Client: The target is immunity protein 8 of a polymorphic toxin system, from Gammaproteobacteria.

Target sequence: MYARVKNIMSPDLDYGSFPDDPENCCVLIEVEIGPSESKGAEVFSFEVVTPAVVKSLPAPSWLRGYLLLPEFSWAGIEEAVNNLVAQCTGSDWGEVSNKLSRTLGWEFEGYEPHAT

Starting nanobody: QVQLQESGGGLVQAGGSLRLSCKASGISVSRNRMTWYRQAPGKERELVALIAALGYIRTVDSVKGRFTISRDNVQNTVYLEMNNLKPEDTAVYYCNAYLTPKARRYWGQGTQVTVSS

Here is the predicted structure of the unmutated complex.
């Protein structure tokens, strides 16, 4: 089974626009990813960070769910996500989505259907 | 469960100041992305200011220099200091938490800010 990116957006800024300083930013990205052969998708997320933001972090720090880019670009984000998704294959969607969640935030991570 | 409770809204004259508070429970404000949104009647909800988990801050141009977002990790509270208020700032202000590892967001109930001319 192969997955495909169905949508990329940000709650922080409109698609296609730029942050105030593309070389010094931290931008939340949501991606909808689902099976290539179906219309369904699930929400994954990560934050784009630039070196200037990373340089100012308290150190040492463990990081997961971040994409480091030299400067913000929608093209760079799309390329990185498409490359990651192309590497995440499996026998069913459960296997694929678990692989994606090793790198990306996932809306069903840690979900307990009966806990709530 | 994650809960967010806004307070500090009210009626104020143009040029005045307010400080909004968002007290969080069930999450740490220092480990999650916290955002203030506002929604005026008949308008879509719009982002006002955010503070990312890494400490990066963004404030939108329309309120830049007048509004400041901050957080108090001990009180587990996020603030929005609003100065030089204008009638166009009249809205319900909402606190939002985004839990990046779970791609989930949570909303408070909102607090009304009314700026009279």
């Amino acid at each position: 089974m192969y997955a495909r990116v169905k949508n990329i957006m940000s709650p922080d800024l409109d698609y296609g626009s730029f942050p105030d300083d593309p070389e010094n930013c931290c931008v939340l990205i949501e991606v909808e990813i689902g099976p290539s052969e179906s219309k369904g998708a699930e929400v994954f997320s990560f934050e784009v960070v630039t070196p200037a933001v990373v340089k100012s972090l308290p150190a040492p720090s463990w990081l997961r769910g971040y994409l480091l880019l030299p400067e913000f670009s929608w093209a760079g984000i799309e390329e990185a996500v498409n490359n990651l998704v192309a590497q995440c294959t499996g026998s069913d969607w459960g296997e694929v989505s678990n692989k994606l969640s090793r790198t990306l935030g996932w809306e069903f991570e840690g979900y307990e259907p009966h806990a709530t | 469960q994650v809960q967010l409770q806004e307070s500090g809204g009210g009626l104020v004259q143009a040029g005045g100041s307010l400080r909004l508070s968002c007290k969080a429970s069930g999450i740490s404000v220092s480990r999650n992305r916290m955002t203030w949104y506002r929604q005026a009647p008949g308008k879509e909800r719009e982002l006002v200011a955010l503070i990312a988990a890494l400490g990066y801050i963004r404030t939108v141009d329309s309120v830049k220099g007048r509004f400041t977002i901050s957080r108090d990790n001990v009180q587990n509270t996020v603030y929005l200091e609003m100065n030089n208020l204008k009638p166009e700032d009249t809205a319900v202000y909402y606190c939002n938490a985004y839990l990046t590892p779970k791609a989930r967001r949570y909303w408070g109930q909102g607090t009304q800010v009314t700026v009279s001319s």

Consultant: All structures and binding changes discussed here are computed predictions, not experimental observations.

Client: What does R33K do in the first trial?

Consultant: It ranks lower than the starting design. The binder's Arg33 (CDR1, numbering sequentially) rests against target Leu28 and forms salt bridges to Asp12 and Glu47. Lysine, with its more compact charged tip, keeps Leu28 and Asp12 but loses Glu47. Binder Leu47 and Leu50 settle against Asp12, while CDR3 gives up hydrogen bonds to target Ser45 and Glu107.

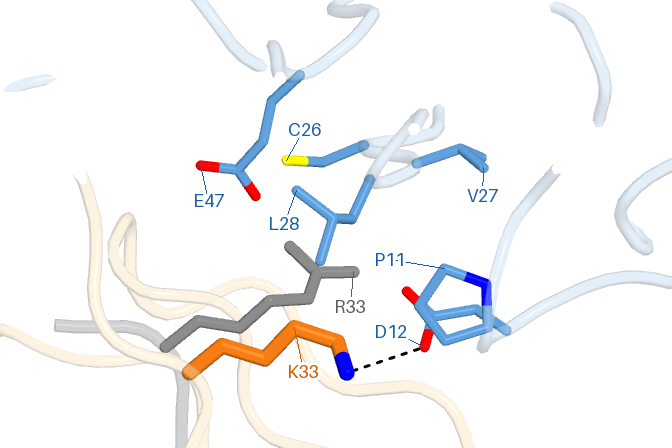
R33K near target Asp12, Leu28 and Glu47, with the old side chain gray, the new one orange and target residues blue. In every panel, a dashed line is a polar contact in that particular model; the discussion ignores those that don't recur across predictions.

Client: And A103K, in CDR3?

Consultant: This also ranks lower. Alanine fits against target Val43, Trp106 and Glu107. Lysine keeps Val43, meets Glu30 and pairs with Glu32, but the pose shifts, and binder Arg33 and Arg58 lose their bonds to target Glu47 and Asp12, respectively. The new salt bridge apparently does not repay that rearrangement.

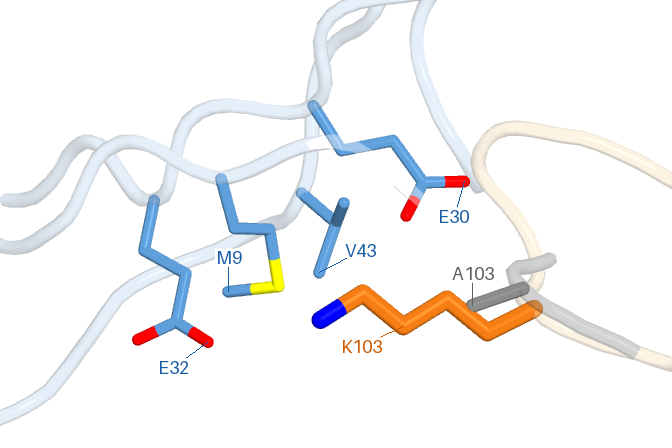
A103K near target Glu30, Glu32 and Val43, with the old binder laid onto the new pose.

Client: How does L50F+Y98R+R104K fare?

Consultant: The variant ranks below the running best. Phenylalanine in CDR2 makes fuller contact with target Asp12. In CDR3, Arg98 hydrogen-bonds to target Ser45 but loses the tyrosine's bond to Glu30, and Lys104 drops the arginine's bond to the Glu107 backbone. The loop's backbone bonds to Ser45 and Trp106 go too, so a less well anchored CDR3 is a plausible cause.

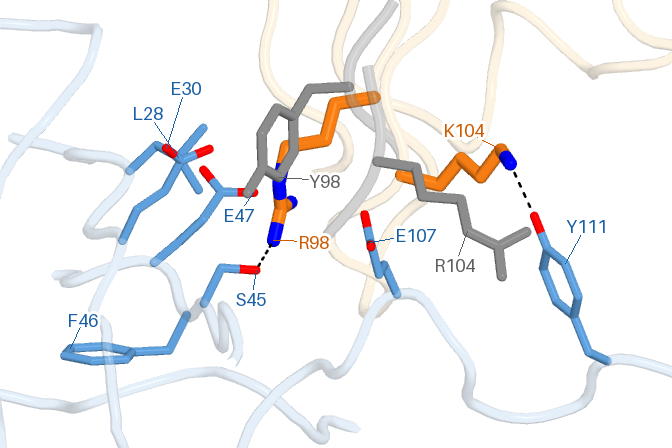
Y98R and R104K near target Leu28, Glu30, Ser45 and Glu107.

Client: What about L54R+Y98G+R104L?

Consultant: It ranks far lower, with no reliable placement on the target. The binder's Leu54, in CDR2, lay against target Leu57 and Tyr66, a hydrophobic patch that may suit a charge poorly. Glycine removes the ring covering target Leu28, Glu30 and Ser45, and leucine cannot make arginine's side-chain hydrogen bonds. Any of these could contribute.

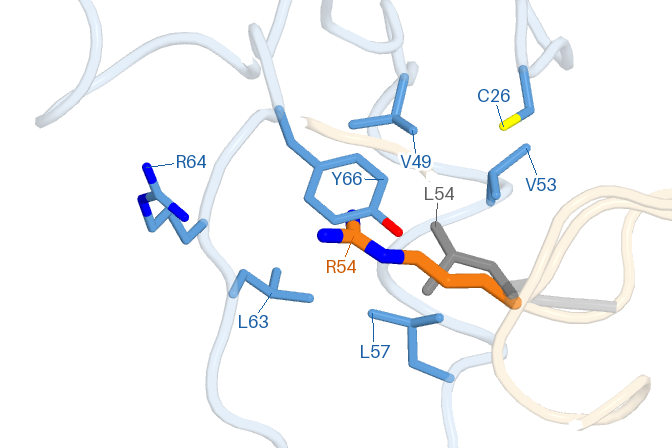
L54R near target Leu57 and Tyr66, with the variant laid onto the earlier pose.

Client: And R104Y alone?

Consultant: That single mutation ranks far lower, leaving the binding pose uncertain. The binder's Arg104 hydrogen-bonded to the backbone of target Glu107. A flexible, positive side chain may suit this acidic loop better than a rigid ring, though the lost bond hardly explains so large a drop.

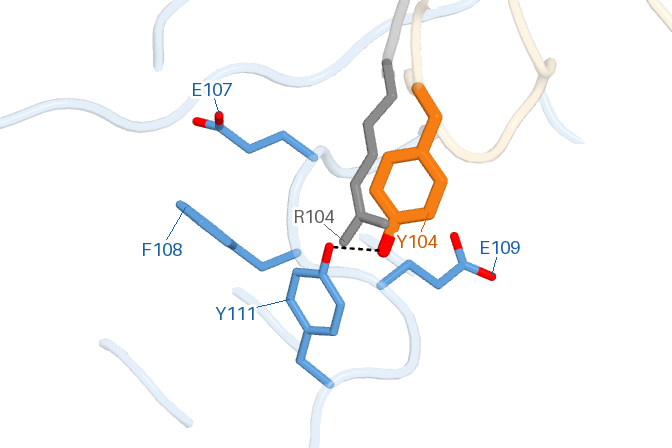
R104Y near target Glu107, Phe108, Glu109 and Tyr111.

Client: What comes of R31E+A52S+Y56F?

Consultant: A much lower ranking, which the contacts do not readily explain. Binder position 31, in CDR1, has no lasting contact either way. In CDR2, Ser52 only grazes target Cys26 and Glu47, as alanine did, while Phe56 keeps Cys25 and Cys26 and adds Val53. Reversing a charge near an acidic target could hurt, but that is conjecture.

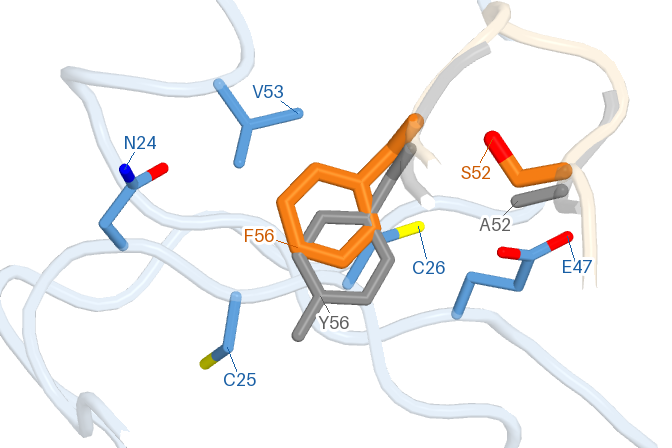
Y56F and A52S near target Cys25, Cys26, Glu47 and Val53.

Client: How about R33S?

Consultant: It ranks far below the running best, and no dependable pose emerges. Serine is too short and uncharged to replace arginine's salt bridges to target Asp12 and Glu47 or its contact with Leu28. Since lysine cost less, this position seems to need length and positive charge.

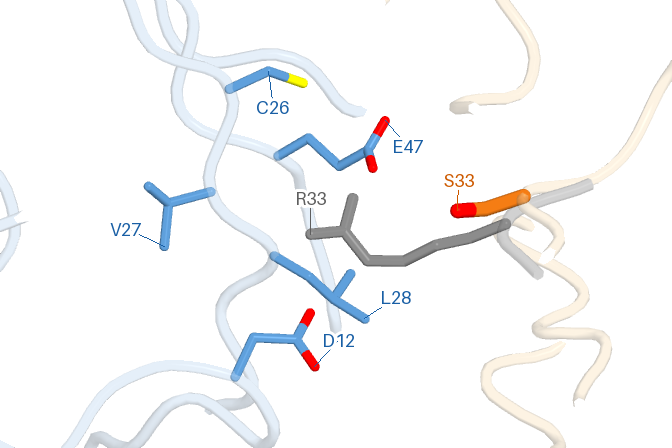
R33S near target Asp12, Leu28 and Glu47.

Client: And S28A+R33K+P101L?

Consultant: This ranks far higher and becomes the running best. Binder position 28, in CDR1, makes no stable contact before or after. Lys33 again keeps target Asp12 and Leu28 while losing Glu47, and binder Leu47 and Leu50 close against Asp12. In CDR3, Leu101 preserves proline's backbone hydrogen bond to target Trp106 and adds contact with Arg64. Since R33K alone ranked lower, the leucine is a tempting explanation, but its effect is not isolated.

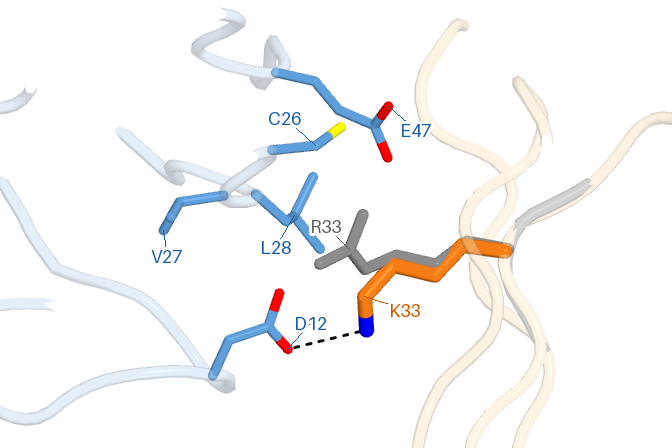
R33K near target Asp12, Leu28 and Glu47.

Client: What does T100Y do on that background?

Consultant: It ranks far lower, despite new contacts. Threonine in CDR3 nestles against target Leu28, Ser45 and Phe46. Tyrosine keeps the backbone bond to Ser45 but trades that packing for Glu47, Gly65 and Tyr66, hydrogen-bonding to Tyr66 and the Arg64 backbone. The close fit of a small residue may matter more here than extra bonds.

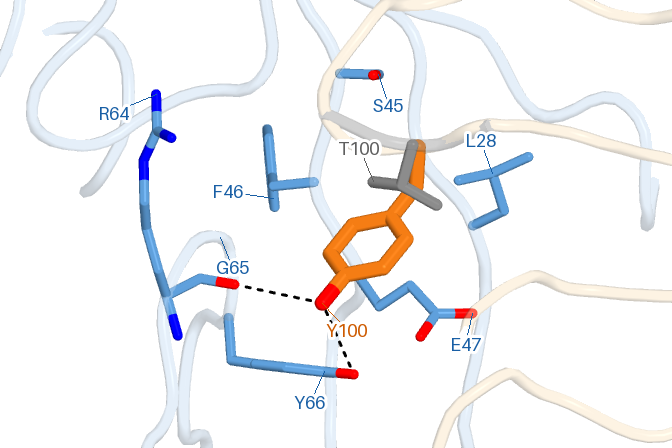
T100Y near target Ser45, Phe46, Glu47, Arg64 and Tyr66.

Client: What happens with T100S+L101I+A103Q?

Consultant: The ranking falls steeply, and the binder cannot be placed with confidence. Serine lacks the methyl of the threonine beside target Leu28 and Phe46. Isoleucine branches next to the backbone that bonded to target Trp106, and glutamine adds polar bulk where alanine met Val43 and Glu107. The blame cannot be divided among these CDR3 mutations.

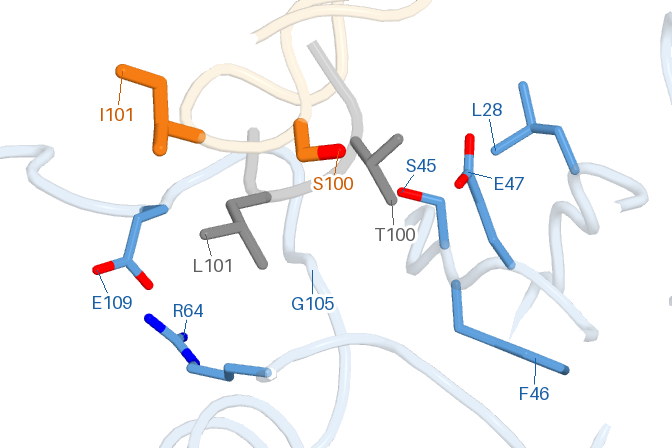
T100S and L101I near target Ser45, Phe46 and Arg64, with the variant laid onto the earlier pose.

Client: And L50Y, in CDR2?

Consultant: It ranks higher and is carried forward as the running best. Leucine simply leaned against target Asp12. Tyrosine keeps that contact and adds a hydrogen bond to the backbone of target Cys26. The ring probably preserves the packing while delivering its hydroxyl to a partner leucine could not use.

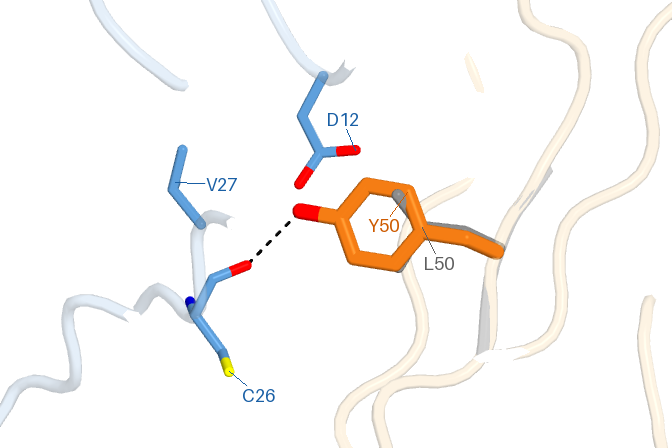
L50Y near target Asp12, Cys26 and Val27.

Client: How does A52S fare alone?

Consultant: It ranks about level, so the running best keeps alanine. That alanine touches target Cys26, whereas serine only brushes Cys26 and Glu47, and its hydroxyl gains no bond. Binder Tyr56 picks up packing against target Asn24. This suggests serine was not the main problem in R31E+A52S+Y56F, although the background differs.

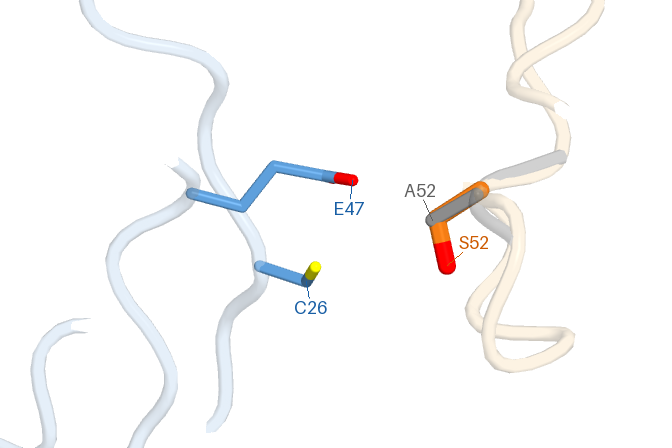
A52S near target Cys26 and Glu47.

Client: What about Y98W?

Consultant: Tryptophan ranks lower. It still covers target Leu28 and Glu30, but loses the tyrosine's contact with Ser45 and its hydrogen bond to Glu30. Aromatic bulk alone seems insufficient, and the placement of the hydroxyl probably matters.

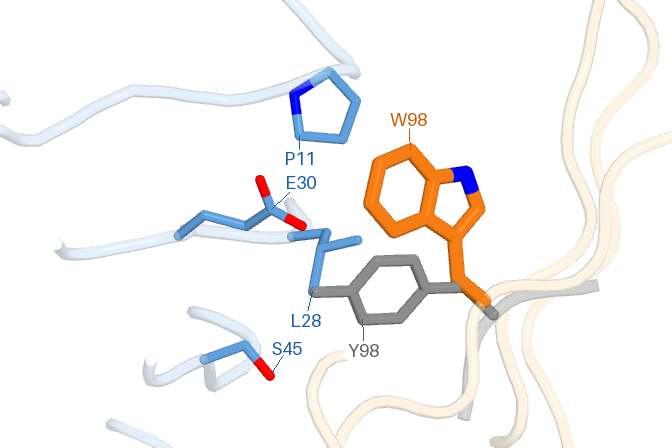
Y98W near target Leu28, Glu30 and Ser45.

Client: And L54R+Y56A+T100N?

Consultant: This ranks much lower, without a trustworthy pose. Arginine again replaces the leucine beside target Leu57 and Tyr66. Alanine removes the tyrosine that lay across target Cys25, Cys26 and Val53 and bonded to the Asn24 backbone. Asparagine replaces a threonine that fitted against Ser45 and Phe46 and, in this background, hydrogen-bonded to Glu47. Several anchors change together, so none can be singled out.

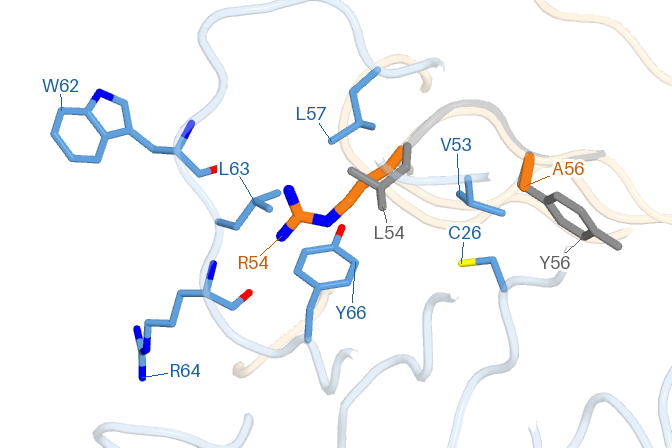
L54R and Y56A near target Cys26, Val53, Leu57 and Tyr66, with the variant laid onto the earlier pose.

Client: Where does A53T+Y56R+L101I land?

Consultant: Far lower in the ranking, again with no convincing pose. Threonine enlarges a CDR2 alanine that only skimmed target Tyr66. Arginine puts a charge where the binder's Tyr56 covered a largely nonpolar surface, and isoleucine reshapes the residue touching target Arg64. Both variants containing L101I fare badly, but each carries other suspects.

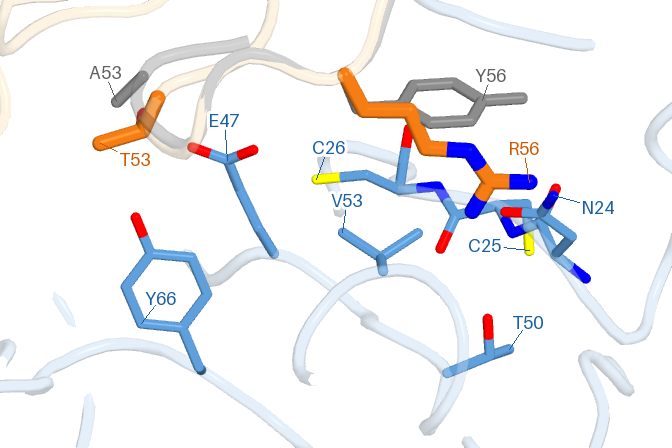
Y56R and A53T near target Cys25, Cys26, Val53 and Tyr66, with the variant laid onto the earlier pose.

Client: What does A103V do?

Consultant: The ranking is essentially unchanged, and alanine stays. Both side chains touch target Val43, Phe44, Trp106 and Glu107. There seems to be room for a slightly larger nonpolar group, though it finds no new partner.

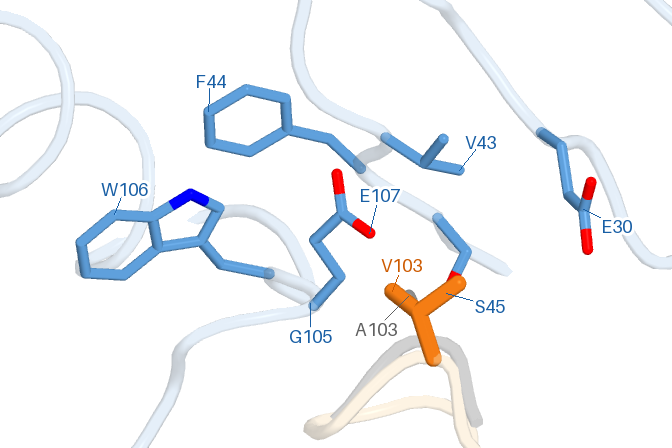
A103V near target Val43, Phe44, Trp106 and Glu107.

Client: And Y50N+Y56S+T100V?

Consultant: It ranks lower than the running best. Asn50 hydrogen-bonds to target Asp12 but loses the bond to Cys26. Ser56 loses the Asn24 bond and scarcely reaches Cys25, Cys26 or Val53. Val100 keeps the backbone bond to Ser45 but has no hydroxyl for Glu47. Binder Lys33 gains bonds to target Cys26 and Glu47, and Leu54 meets Val53, apparently without making up the losses.

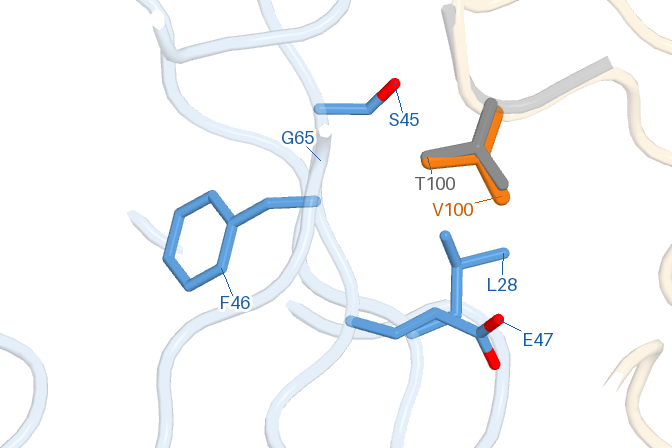
T100V near target Ser45, Phe46 and Glu47.

Client: Which design is best overall?

Consultant: The one carrying S28A+R33K+L50Y+P101L, which ranks far higher than the start and has a confidently predicted interface.

Its sequence is: QVQLQESGGGLVQAGGSLRLSCKASGIAVSRNKMTWYRQAPGKERELVAYIAALGYIRTVDSVKGRFTISRDNVQNTVYLEMNNLKPEDTAVYYCNAYLTLKARRYWGQGTQVTVSS

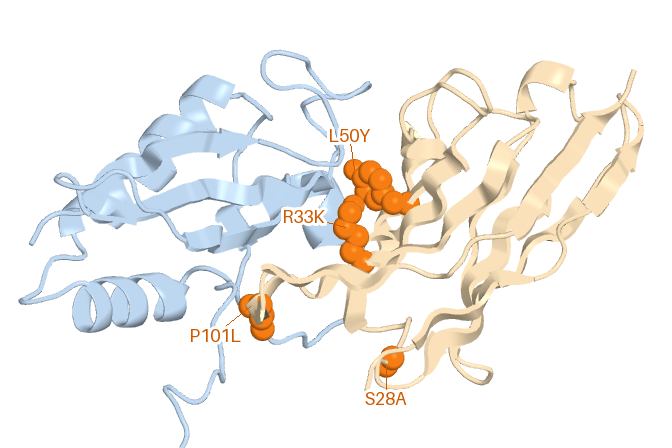
The final complex, with the target pale blue, the binder pale orange and side chains that differ from the start as orange spheres.

Client: What does this target want from a binder?

Consultant: The predictions favor a long, positive side chain at binder position 33, facing target Asp12 and Leu28. In CDR2 they favor Tyr50, spanning target Asp12 and the Cys26 backbone. They also support keeping Leu54 and Tyr56 over the nonpolar surface from target Cys25 to Val53, Leu57 and Tyr66, although those were only changed in combinations.

In CDR3, they favor Tyr98 bonding to target Glu30, compact Thr100 against Ser45 and Phe46, and a small nonpolar residue at 103 beside Val43. Leu101, touching target Arg64, belongs to the best combination, and Arg104 is worth keeping.

The predictions argue against serine at 33, tryptophan at 98, tyrosine at 100 or 104, and lysine at 103. Added contacts appear most useful when they leave the existing fit intact.